Mutating a minibinder against a WXG100 family protein

The target is a WXG100 family type VII secretion target from Williamsia, or possibly one domain of it.

Target sequence: MPPEEDLKVTSSDLRHAAQQLSGWETDVSVAASKAETDLQSRSGGWVGDSKKALEKAIGELREHKGSVTSRLTRESKNINNAADRYAKTEKKNAEKIATADHGNKPKLNMDH

Starting minibinder sequence: MSEEEVKEKVEKIAEKLEKKARKAKKEGNAEKEAAAIVEGELEVILLFEGSPYLLKAMKLFNKKVLKFIDEQPSQ

A model of the two together, with the target as the first chain:
């Protein structure tokens, strides 16, 4: 019998992963927004072509920040949606086991 | 990865930014100078994306960037 044959991803595992992605999204947003604000504050002391170039570069930073945060938000949402589907399957499987055994089956998925 | 390794990586990116920005300023190329500053920010984001050290790395890097900007006259 091969080891790890019962390796399963649970709905709880997926929700934990989504929480981690949401935390990383928040970190990117906080840090990048502060950098944007600080750079924009400094641009007030720049003039002419240098100011225009810095403001354009800040705009590019903002766009890349948005791309990263949007990807993390979408991934977190997709993982939560998968967790919902896994939870439904876990519930149906538990109901099938309880009905088929007719006895009081031991608790399933009791990770604490 | 240790806090010392994070600091070391951030310092390398900051040194690269400063070299590029000083070279661009010497050449009179305002667009390249501004681009060098933002490229450093993006490089740190990409290097630490998905790392528990992202926020710390960004905070350290932002301090270095602002210090560099404040030491450089805009004209």
């Amino acid at each position: 019998m091969p080891p790890e044959e019962d390796l399963k991803v649970t709905s709880s595992d997926l929700r934990h992963a989504a929480q981690q992605l949401s935390g990383w999204e928040t970190d990117v947003s906080v840090a990048a927004s502060k950098a944007e604000t600080d750079l924009q504050s400094r641009s007030g002391g720049w003039v002419g072509d240098s100011k225009k170039a810095l403001e354009k570069a800040i705009g590019e930073l903002r766009e890349h920040k948005g791309s990263v945060t949007s990807r993390l938000t979408r991934e977190s949402k997709n993982i939560n949606n998968a967790a919902d589907r896994y939870a439904k399957t876990e519930k149906k499987n538990a109901e099938k086991i309880a009905t088929a055994d007719h006895g009081n089956k031991p608790k399933l998925n009791m990770d604490h | 990865m240790s806090e010392e390794e994070v600091k070391e990586k951030v310092e390398k990116i900051a040194e690269k930014l400063e070299k590029k920005a000083r070279k661009a300023k010497k050449e009179g190329n305002a667009e390249k100078e501004a681009a060098a500053i933002v490229e450093g920010e993006l490089e740190v984001i990409l290097l630490f994306e998905g790392s528990p050290y992202l926020l710390k790395a960004m905070k350290l890097f932002n301090k270095k960037v602002l210090k560099f900007i404040d030491e450089q006259p805009s004209q």

All structures and binding effects described here are computed, and only experiments could confirm them.

The first variant changes L to V at position 42, in the binder's second helix. The starting design cannot be placed reliably on the target, so L42 has no known partners. Predicted binding is essentially unchanged. The shorter side chain leaves the placement just as uncertain, and the starting design remains the running best.

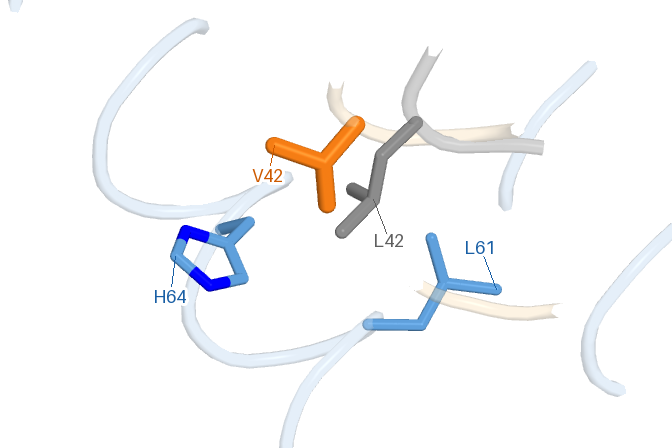
Binder position 42 changes from L (gray) to V (orange) near the target's L61 and H64 (blue). Only one of the repeated predictions is pictured each time, with dashes for its possible hydrogen bonds; some don't hold up in repeat predictions, and the text doesn't count them.

Next comes L to W at position 54, in the third helix, where the leucine likewise has no dependable contacts. Predicted affinity decreases. The model still finds no reliable arrangement, so contacts cannot explain the loss, and the mutation is dropped.

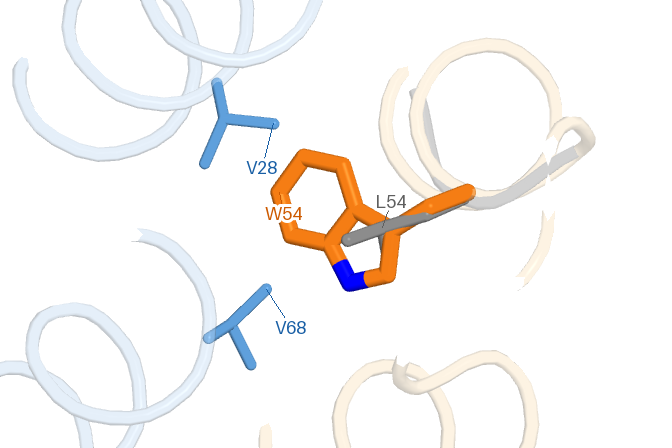
L to W at position 54, with the old binder laid onto the new pose, near the target's V28 and V68.

S to A at position 74 removes a hydroxyl from the binder's tail, again with no established contact. Predicted binding stays about the same. The complex remains ill defined, and the serine is kept.

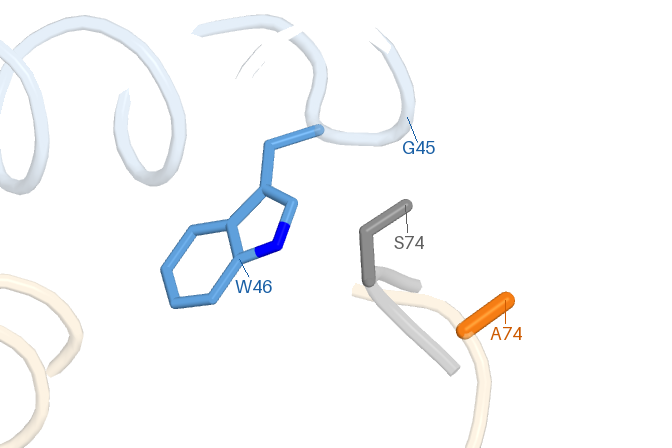
S to A at position 74, with the target's G45 and W46.

In the loop between the second and third helices, a variant changes E to I at position 49. The glutamate has no assignable partner. Predicted affinity increases, and the binder now takes up a defined position, with I49 against the target's V28. A nonpolar side chain probably suits this spot because it can be buried without the cost of stripping water from a charge. This variant becomes the running best.

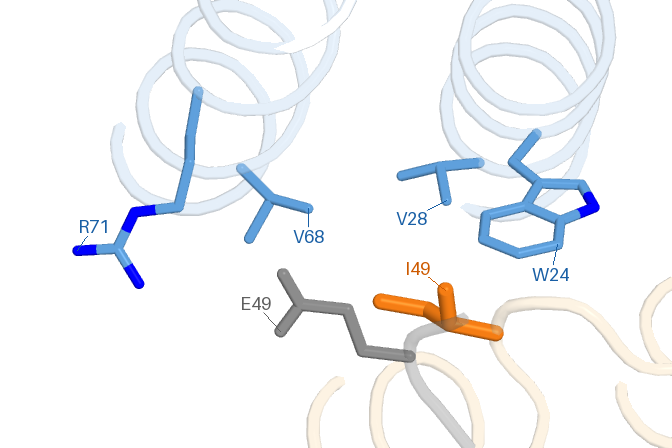
E to I at position 49, with the target's W24, V28, V68 and R71.

Three mutations follow together: V to E at position 38, E to V at position 41 and N to R at position 62. Beforehand, V38 lies against the target's A57 and L61, E41 rests on its A35, and N62 hydrogen bonds to its D38. The modelled interface improves, and all three are carried forward. V41 now meets the target's A35 and L61, while R62 runs along its K34 and A35 and forms a salt bridge with its D38. E38 touches the target's A57 and E60, bringing like charges close. The nonpolar packing and salt bridge may outweigh that repulsion, but this variant cannot divide the credit.

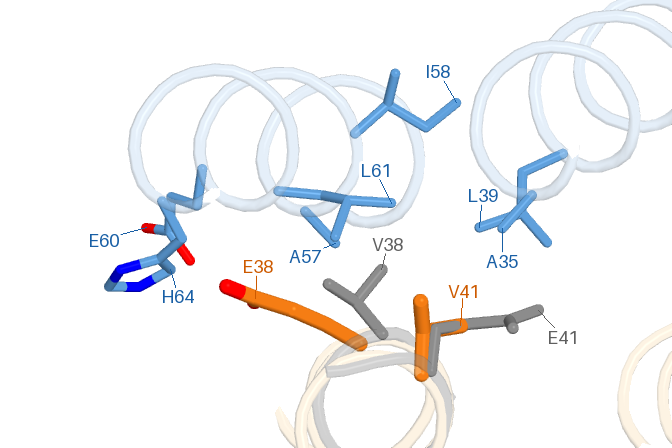
V to E at position 38 and E to V at position 41, with the target's A35, L39, A57, E60 and L61.

E to A at position 33 shortens a second-helix side chain that only grazes the target's W46. Predicted binding is reduced. The alanine makes no consistent contact, although losing so light a touch hardly explains the result. E33 stays.

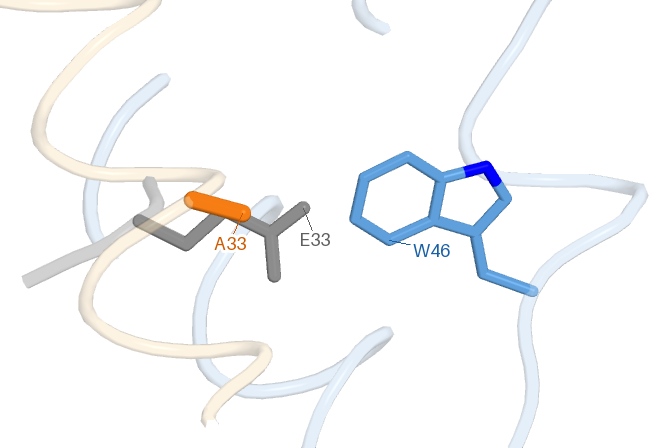
E to A at position 33, with the target's W46.

Another variant combines I to V at position 49, L to Y at position 54 and D to H at position 70. In the running best, I49 touches the target's V28, L54 covers its D27, V28 and A31, and D70 forms a salt bridge with its R42. Predicted affinity decreases sharply, and the binder no longer has a trustworthy placement. Shorter reach, added bulk and a lost negative charge could each contribute. None of the mutations is kept.

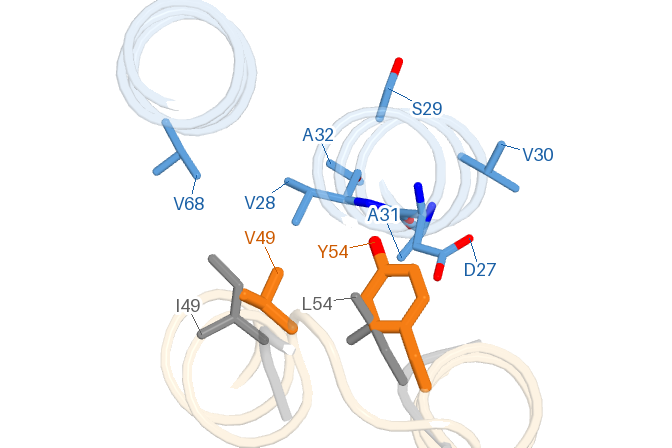
L to Y at position 54 and I to V at position 49, laid onto the earlier design's pose, with the target's D27, V28, A31 and V68.

Near the end of the third helix, a variant changes I to M at position 69, where the isoleucine leans on the target's R42. The modelled interface improves. M69 retains that contact and also reaches the target's L39 and W46. The longer, unbranched side chain can probably bend into nonpolar space that isoleucine leaves empty. It joins the running best.

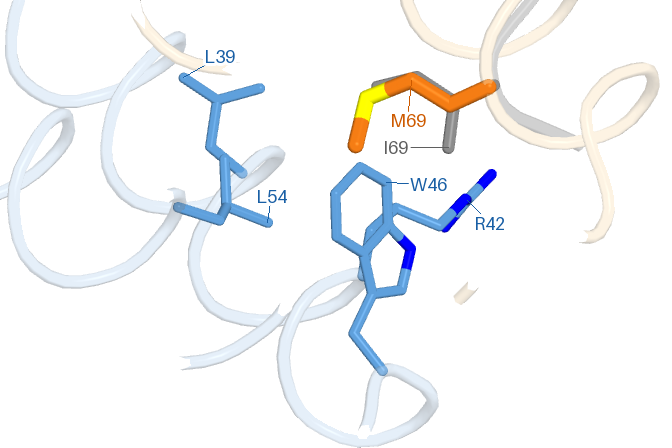
I to M at position 69, with the target's L39, R42, W46 and L54.

E to K at position 38 reverses the charge of a binder residue lying against the target's A57 and E60. Predicted affinity increases. K38 forms a salt bridge with E60 and also contacts the target's L61. The likely explanation is that attraction replaces repulsion, while the hydrocarbon part of lysine supplies nonpolar packing. K38 is carried forward.

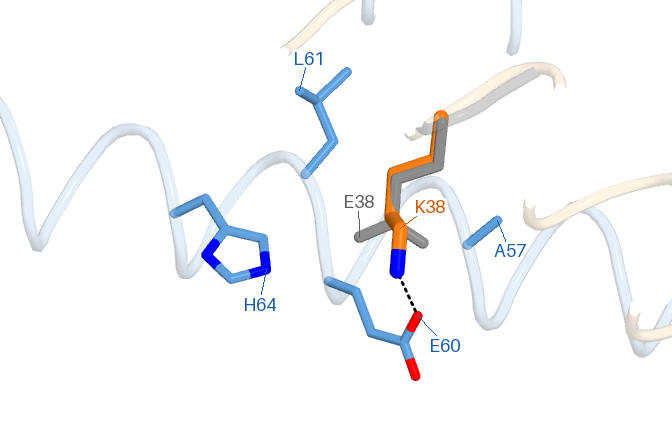
E to K at position 38, with the target's A57, E60, L61 and H64.

V to E at position 41 restores the starting residue where valine sits against the target's A35 and L61. The modelled interface deteriorates severely, and the binder's placement becomes uncertain. A carboxylate between nonpolar side chains would probably lose water without gaining a partner. This single reversal suggests that V41 contributed to the earlier three-mutation gain, and the valine stays.

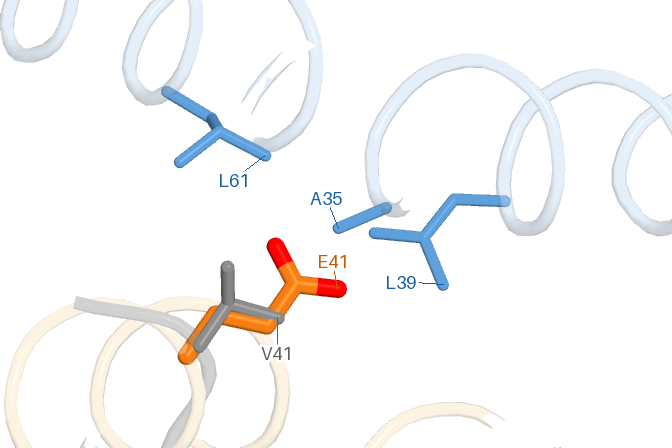
V to E at position 41, laid onto the earlier design's pose, with the target's A35, L39 and L61.

In the third helix, M to V at position 58 replaces a residue that rests on the target's A31. Predicted binding is greatly reduced. V58 still touches A31, but the binder's L54 no longer does. The short, branched valine, which also favors helices less than methionine, may alter how this stretch sits on the target. The running best keeps M58.

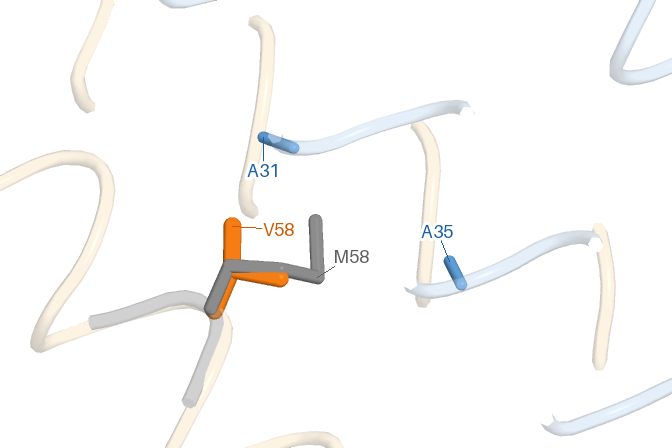
M to V at position 58, with the target's A31 and A35.

E to R at position 31 reverses the charge of a second-helix residue that forms a salt bridge with the target's K56. Predicted binding is about the same. R31 loses the bridge and only brushes the target's A53, which suggests that this ion pair adds little, perhaps because water competes for both charges. With no gain, E31 is retained.

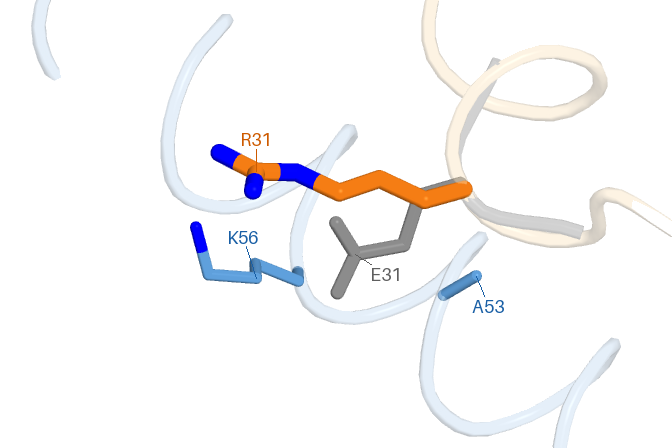
E to R at position 31, with the target's A53 and K56.

One variant introduces aromatic rings through A to Y at position 30, L to F at position 55 and M to W at position 69. A30 touches the target's D49, L55 lies across its D27, V30 and A31, and M69 meets its L39, R42 and W46. Predicted affinity decreases steeply, and no reliable complex emerges. The rings may crowd surfaces that smaller side chains already fit, though no single mutation can be blamed. All three are discarded.

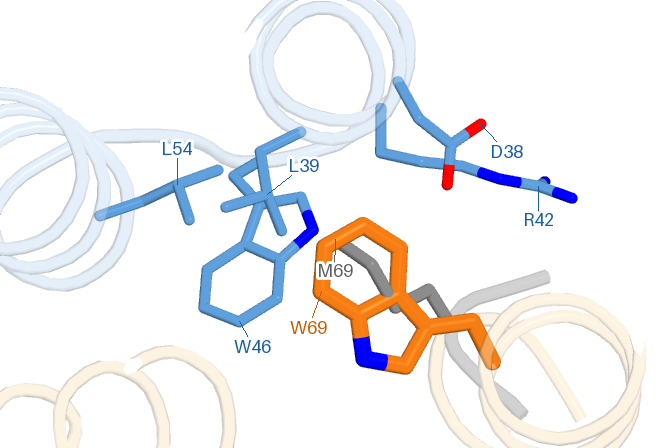
M to W at position 69, with the target's D38, L39, R42, W46 and L54.

G to P at position 50 alters a loop residue that makes only glancing contact with the target's W24. The modelled interface deteriorates markedly. This happens even though P50 sits more fully against W24 and the binder's E33 settles against the target's W46, so the contacts do not account for it. The loop may need a backbone shape that glycine allows and proline does not. G50 stays.

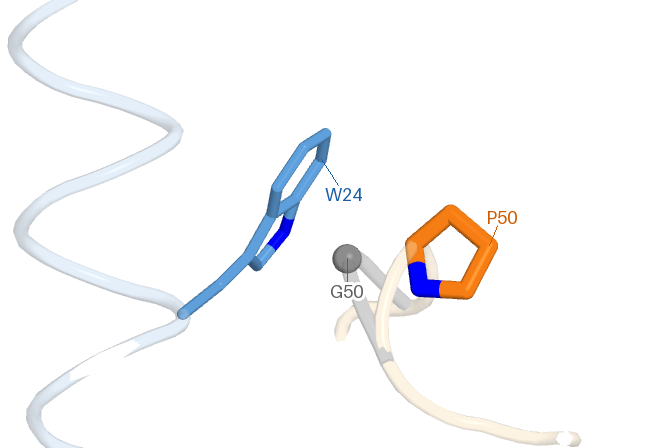
G to P at position 50, with the target's W24.

The next variant joins E to K at position 31, K to V at position 38 and M to L at position 58. E31 pairs with the target's K56, K38 pairs with its E60 and touches its L61, and M58 rests on its A31. Predicted binding is much reduced, with no dependable placement, and the variant is set aside. Since a positive charge was tolerated at position 31, the mutations at 38 and 58 are the likelier causes, but their effects cannot be separated.

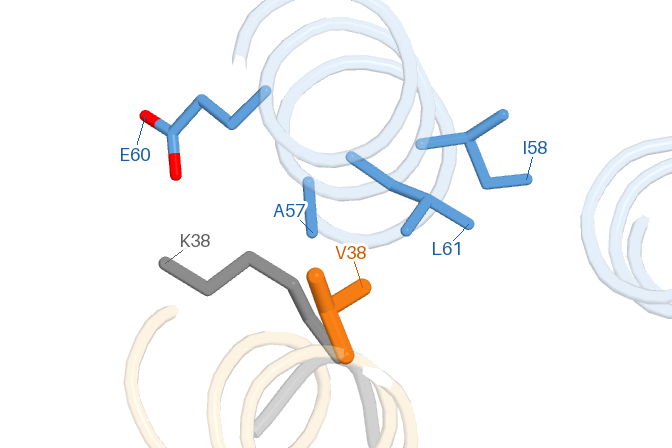
K to V at position 38, with the target's A57, I58, E60 and L61.

L to Y at position 54 now appears alone, replacing the leucine that covers the target's D27, V28 and A31. Predicted affinity decreases greatly. Y54 keeps those partners and the binder's E33 gains packing against the target's W46. However, the binder's V41 loses the target's A35, and its L55 loses the target's V30 and A31. The larger ring probably props the helices apart, which would also fit the earlier losses with tryptophan and tyrosine here. L54 is kept.

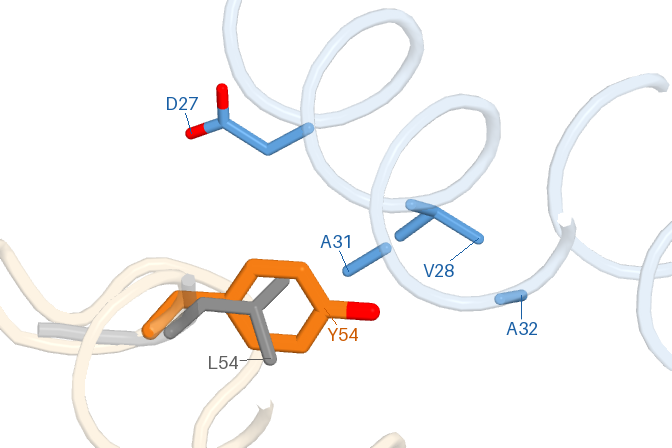
L to Y at position 54, with the target's D27, V28, A31 and A32.

A further variant makes E to Q at position 31, V to F at position 65 and L to Y at position 66. E31 has its salt bridge to the target's K56, V65 skims its L39, and L66 lies against its D38 and R42. The modelled interface deteriorates substantially. Q31 gives up the bridge and just reaches the target's A53. F65 presses against L39, Y66 adds a hydrogen bond to D38 while keeping the leucine's partners, and the binder's E33 and I37 gain packing against the target's W46. These gains leave the loss unexplained, although strain from the added bulk is possible. The running best stands.

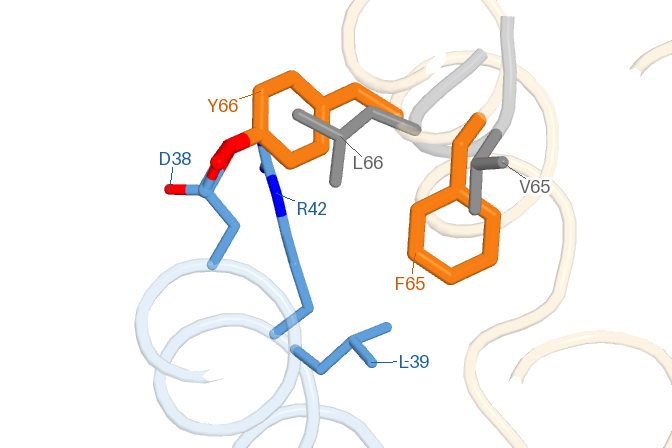
L to Y at position 66 and V to F at position 65, with the target's D38, L39 and R42.

The best design overall is the one reached when K38 was introduced. It carries K38, V41, I49, R62 and M69, has a confidently modelled interface, and is predicted to bind far better than the starting design.

Final sequence: MSEEEVKEKVEKIAEKLEKKARKAKKEGNAEKEAAAIKEGVLEVILLFIGSPYLLKAMKLFRKKVLKFMDEQPSQ

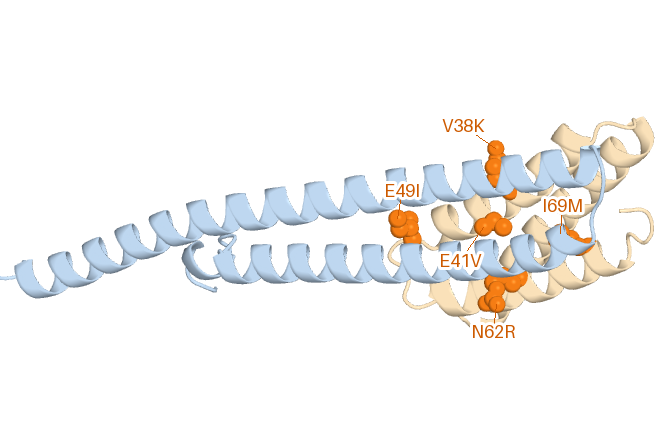
The final complex, with the target in pale blue, the binder in pale orange and side chains that differ from the start as orange spheres.

Against this target, the predictions favor a nonpolar, largely aliphatic face built from the binder's second and third helices and the loop between them. The best supported choices are valine at position 41 against the target's A35 and L61, isoleucine at 49 against its V28 and L72, leucine at 54 and methionine at 58 over its A31, and methionine at 69 reaching its L39, R42 and W46. The binder's I37, L42, I45, L55 and L66 complete this surface, though their individual contributions are not established.

Around that face, the predictions favor a positive side chain at position 38, opposite the target's E60. The binder's R62 and D70 pair with the target's D38 and R42, but neither was tested alone, and the salt bridge from position 31 appears dispensable. Glycine at 50 and glutamate at 33 are worth keeping despite their light contacts. The predictions disfavor negative charge at 41 or 49, aromatic rings at 54, valine at 58 and proline at 50. Aromatic bulk elsewhere also fared poorly, though only in combinations, and added contacts did not by themselves mean better predicted binding.